Side-chain swaps in a minibinder against a DUF4871 domain-containing protein

The target was a DUF4871 domain-containing protein from Bacillales.

Target sequence: MKRLFAGLLFTVLLMGCSDDERMTVSPTFKLPVTFDDGTEGEYVLIGKEGRLGFLIGSGKKGESEVQPIVHGKANKYMWHFWGKKEELEGPLKIIGIDEEGKEHKILKDSNGKVWAYSNQIGLSPNNGADTHFPTLMDFPSAGVWELHVYIGESLFDEIAVDVQ

Starting binder: MKQAILDALKEWLEQTDDDDQSELIKFAIEQVENWDDANEFDRRWFEDFLDYLANNDSFKELIKKLQ

All structures and changes in binding were computational predictions, and none was confirmed by measurement.

Variant 1. In the starting binder, E47Q/Q67I replaced a glutamate near the like-charged target D36 and a terminal glutamine with no lasting target contact. The pair was predicted to be harmless but no improvement, so the start remained the working design. Neither new residue engaged the target, and the binder shifted, separating its D19 from target D109.

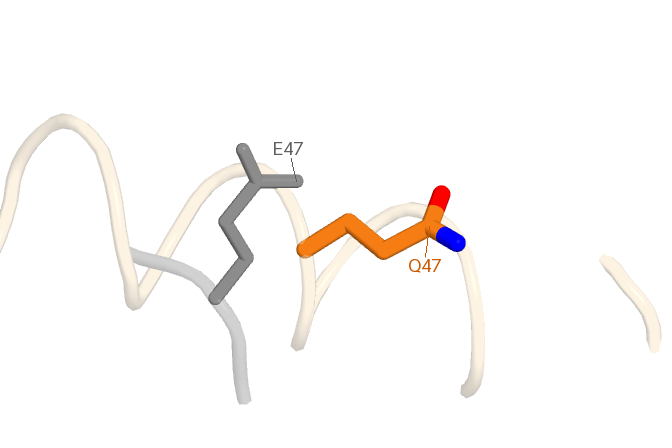
E47Q, with the old binder overlaid on the new pose, the old side chain gray and the new orange; target residues, blue in other close-ups, are too distant to appear. Each close-up shows one of several predicted models, with close polar atoms joined by dashes; the description keeps to bonds found in a majority of the models.

Variant 2. E40A/R44N changed two helix 3 residues: E40 lay against target S58, K60 and E63, and R44 against target F35 and Y43. Computed binding went down. The variant could not be placed reliably on the target, leaving each swap's role unclear.

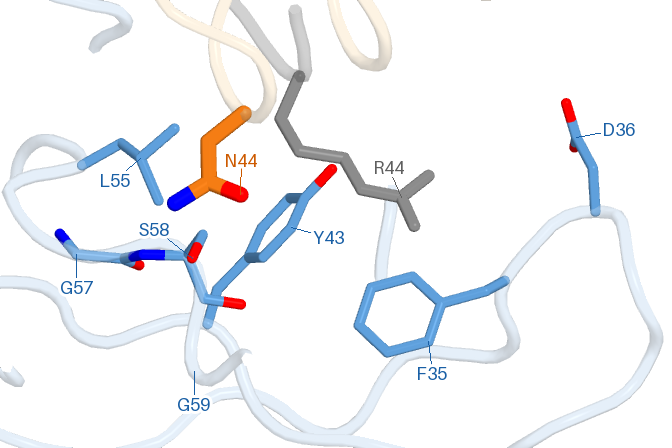
R44N, overlaid on the earlier pose, near target F35 and Y43.

Variant 3. D20T/D48I replaced D20, which rested on target Y117, and D48, which touched target M78 and hydrogen-bonded to N126 and H132. Computed binding was essentially unchanged, and neither swap was kept. T20 still met Y117, while I48 contacted target Y43, L55, M78 and H132. Added nonpolar contact may have offset the lost bond to N126.

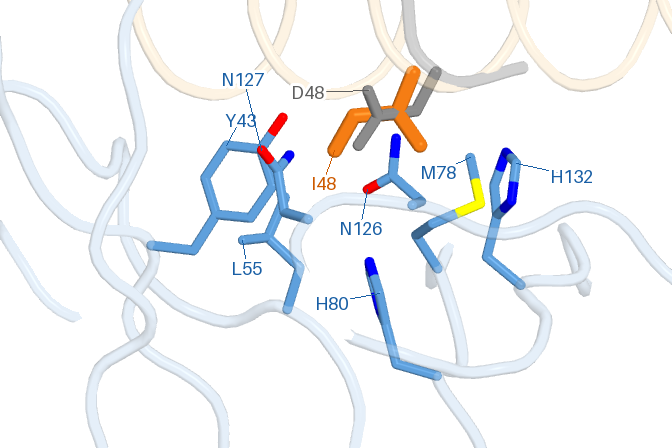
D48I among target Y43, L55, M78, N126 and H132.

Variant 4. D20A/L24M altered helix 2, where D20 faced target Y117 and L24 covered target P134, T135 and L136. This variant was predicted to bind more tightly and became the working design. A20 retained Y117, and M24 retained P134 and L136. Alanine may have avoided the cost of burying a charge, or flexible methionine may have fitted better; the swaps were not tested separately.

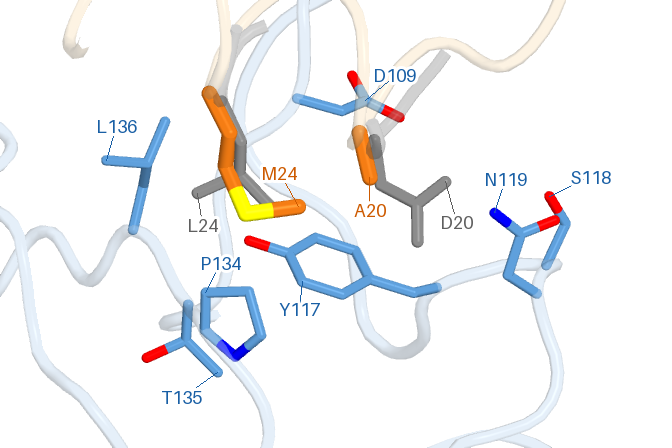
D20A/L24M beside target Y117, P134, T135 and L136.

Variant 5. D18P replaced a binder loop aspartate that hydrogen-bonded to target S118 and N119. The swap was predicted to be harmful, and no dependable model of the complex emerged. Proline lacks a polar side chain and restricts the backbone, so it may have broken those bonds or distorted the loop.

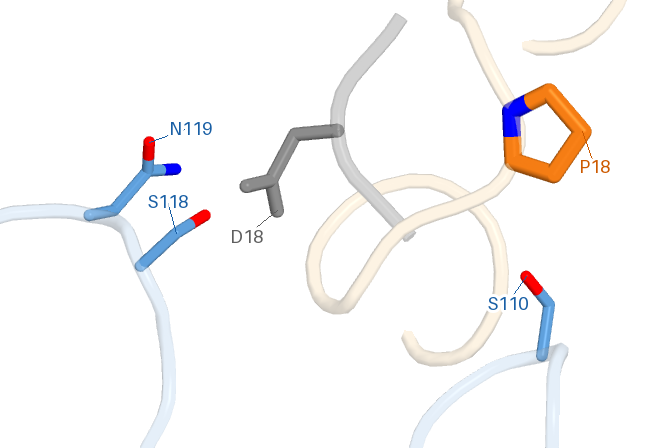
D18P, overlaid on the earlier pose, near target S118 and N119.

Variant 6. E47K reversed the binder's charge next to target D36. Computed binding fell sharply, and the binder's placement became uncertain. Lysine might have been expected to attract the aspartate, and the contacts did not explain the loss.

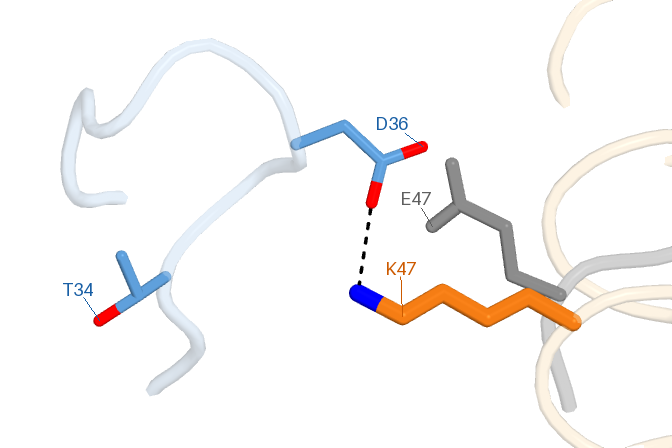
E47K near target T34 and D36.

Variant 7. K26V/N39Q changed two peripheral residues: K26 grazed target S110, and N39 grazed target E63 and Q67. Weaker binding was predicted. V26 had no persistent partner and Q39 only brushed E63, while binder D18 and F41 lost hydrogen bonds to target S118 and E63, respectively. The cost may therefore have been indirect.

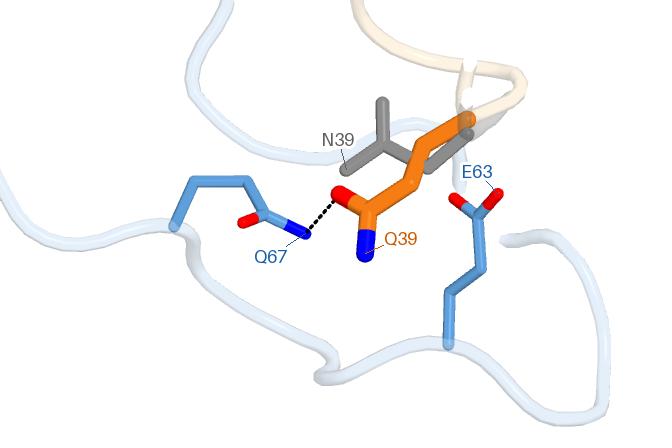
N39Q beside target E63 and Q67.

Variant 8. F27L/D42T replaced F27, which lay on target A74, K76 and L136, and D42, which formed a salt bridge with the same K76. Together the swaps were predicted to be very harmful. No reliable pose was obtained, but removing both an aromatic ring and a countercharge from around one lysine was a plausible cause.

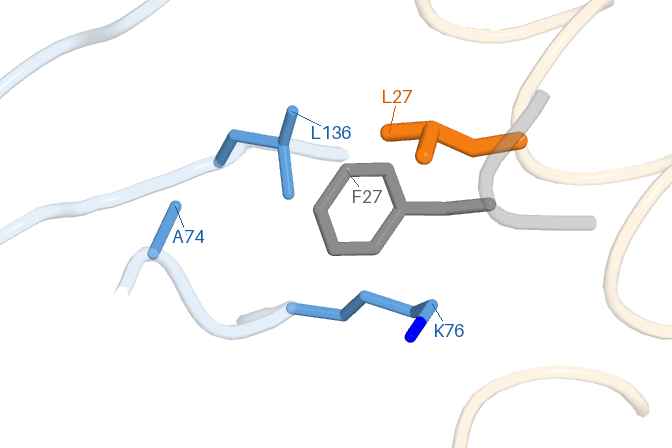
F27L near target A74, K76 and L136.

Variant 9. F41I/D48G/D51S altered helix 3. F41 had covered target L55, I56, G57 and Q67, D48 had contacted target M78, N126 and H132, and D51 had skimmed target S124, N126 and H132. Computed binding declined. I41 occupied much the same patch, G48 made only faint contact, and S51 disengaged. The binder also shifted and its D18 lost hydrogen bonds, which may have contributed, though no single swap could be blamed.

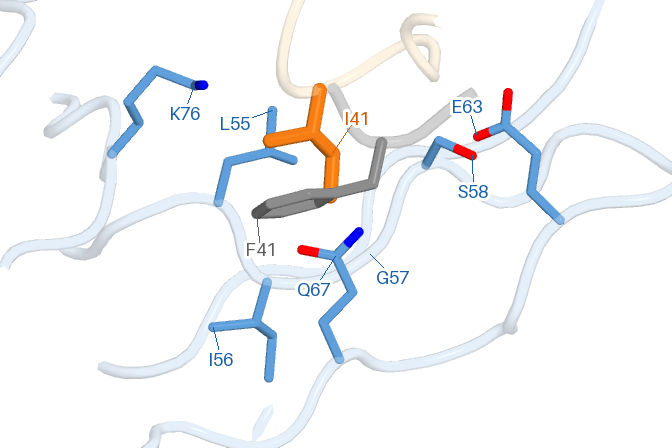
F41I against target L55, I56, G57, S58 and Q67.

Variant 10. E23D/D42Y changed the binder's salt-bridge partners for target K108 and K76, respectively; E23 also touched target D109, S110 and L136. The variant was predicted to bind much more weakly and had no well-defined pose. The shorter aspartate may have fallen short of K108, and tyrosine offered K76 no countercharge.

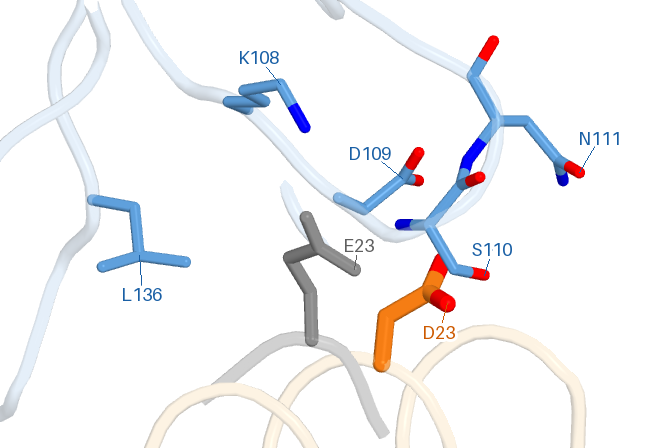
E23D, overlaid on the earlier pose, near target K108, D109 and L136.

Variant 11. D48G, this time alone, replaced the aspartate facing target M78, N126 and H132. Computed binding went up, and the swap joined the working design. G48 scarcely met the target, but binder R44 now hydrogen-bonded to target H80, N126 and H132, and binder E40 to target Y43. Removing the side chain probably gave neighboring residues room to settle. The loss in variant 9 thus appeared to depend on its other swaps.

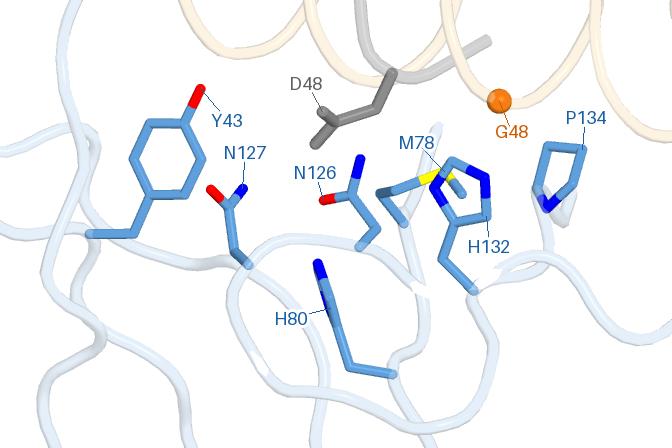
D48G near target M78, H80, N126 and H132.

Variant 12. N39S shortened a binder loop residue that only lightly touched target E63. A large drop in binding was predicted. S39 kept that light contact, but the distant binder D19 lost its contact with target D109 and its backbone hydrogen bond to S110. Local contacts did not explain this; asparagine may have helped position the start of helix 3.

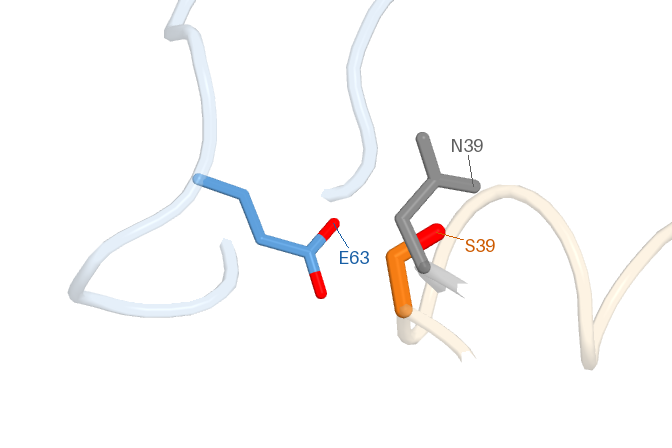
N39S beside target E63.

Variant 13. A20M/Q31A enlarged the residue resting on target Y117 and removed a glutamine hydrogen-bonded to target K76. Computed binding went down steeply. M20 reached target N119 as well as Y117, A31 made no lasting contact, and binder E30 paired with K76. Binder D19 again lost its backbone bond to target S110. Crowding at position 20, the missing polar group at 31, or both could have been responsible.

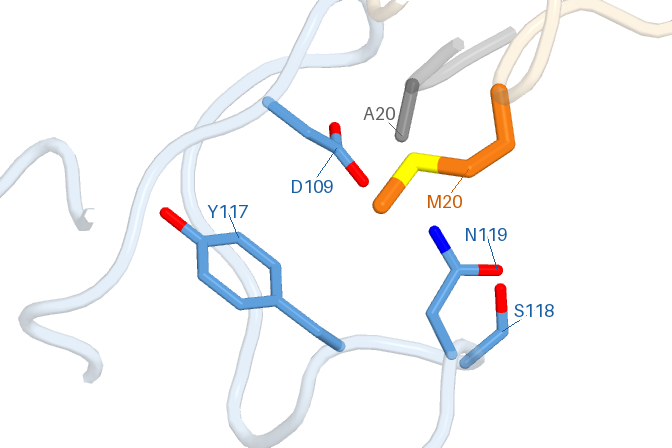
A20M near target Y117 and N119, with the old binder overlaid on the new pose.

Variant 14. F41A/R44E replaced the ring covering target L55 through S58 and Q67, and the arginine that lay along target Y43, L55 and M78 and bonded to H80, N126 and H132. The pair was predicted to be strongly harmful. In a shifted pose, A41 met target Y43 and L55, and E44 hydrogen-bonded to Y43 and N126. Lost bulk or reversed charge may have moved the binder, whose D19 gave up its backbone bond to target S110.

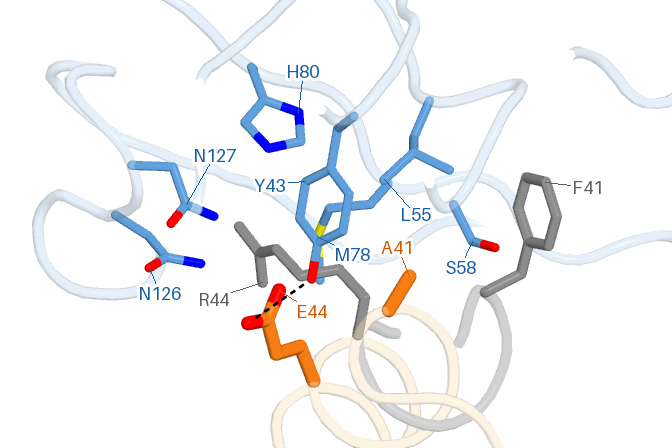
F41A/R44E among target Y43, L55, M78 and N126.

Variant 15. Q31D/R43K/R44N changed the glutamine bonded to target K76, an arginine without a stable partner, and the arginine reaching target H80, N126 and H132. Tighter binding was predicted, and all three swaps were carried forward. D31 formed a salt bridge with K76, K43 stayed free, and N44 rested on target Y43 and L55. Binder W45 also regained target M78. The new charge pair was a plausible but unisolated contributor, and the hydrogen bonds of R44 appeared dispensable here.

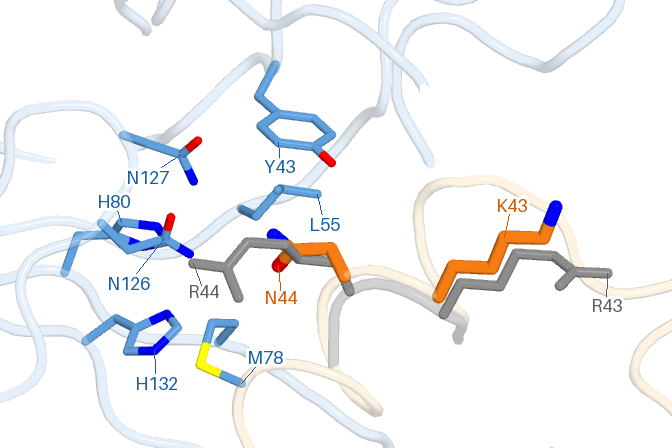
R43K/R44N with target Y43, L55, H80, N126 and H132.

Variant 16. G48N restored a side chain where glycine had skimmed target M78, H132 and P134. Computed binding decreased. N48 contacted M78 and hydrogen-bonded to target N126 and H132, but binder N44 lost target L55 and binder D51 lost its bond to H132. A side chain here seemed to gain contacts at its neighbors' expense.

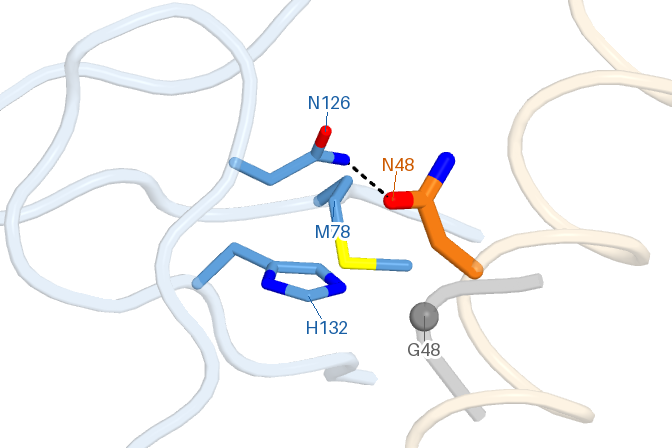
G48N against target M78, N126 and H132.

Variant 17. D18E/F27W enlarged the aspartate bonded to target N119 and the ring lying on target A74, K76 and L136. The variant was predicted to bind more weakly. E18 bonded to target S118 instead, while W27 kept the old partners and added target N75. These contacts offered no clear explanation, although either larger residue may have fitted less comfortably.

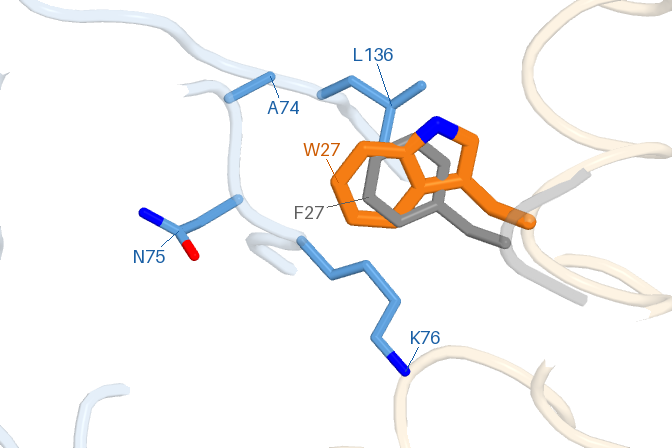
F27W against target A74, N75, K76 and L136.

Variant 18. F41V/N55T replaced F41, by then resting on target L55, I56 and Q67, and N55, which brushed target G122. The swaps were predicted to be helpful and were kept. V41 touched target G57, and T55 lightly met target L123. The reduced contact at position 41 did not account for the gain, and neither swap could be credited alone.

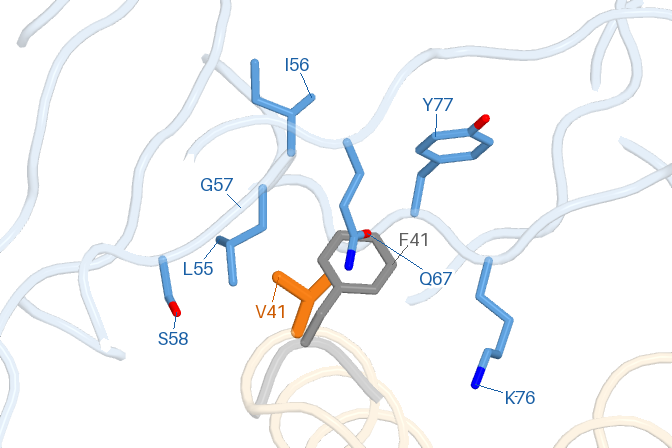
F41V near target L55, I56, G57 and Q67.

Variant 18 was the best design overall. It carried D20A/L24M/Q31D/F41V/R43K/R44N/D48G/N55T and was predicted to bind far more tightly than the start, with a confidently modelled interface.

Final binder: MKQAILDALKEWLEQTDDDAQSEMIKFAIEDVENWDDANEVDKNWFEGFLDYLATNDSFKELIKKLQ

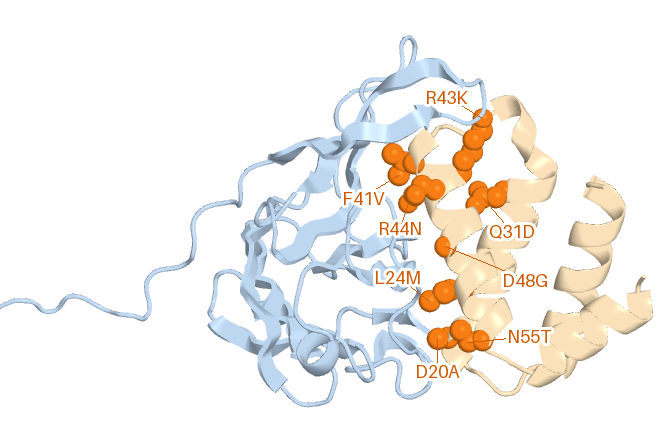
The final complex, with the target pale blue, the binder pale orange and side chains that differ from the start as orange spheres.

The predictions favored a nonpolar binder face over target Y117, M78 and the P134 to L136 strand, supplied by A20, M24 and F27 in helix 2 and by the aromatic W45 and Y52 in helix 3, the last two never varied. Around it, they favored acidic residues facing target lysines: E23 for K108, and D31 and D42 for K76. Binder D19 hydrogen-bonded to target S110 and N111, and several large predicted losses coincided with loss of its backbone bond to S110.

Elsewhere on the binder, the predictions favored aspartate at 18, asparagine at 39 and glycine at 48, and accommodated valine at 41 and asparagine at 44 alongside other swaps. They argued against D18P, N39S, E47K and G48N individually, and against combinations that removed a partner of target K76 or resized binder F27. Extra contacts or an apparently complementary charge were not enough to raise computed binding.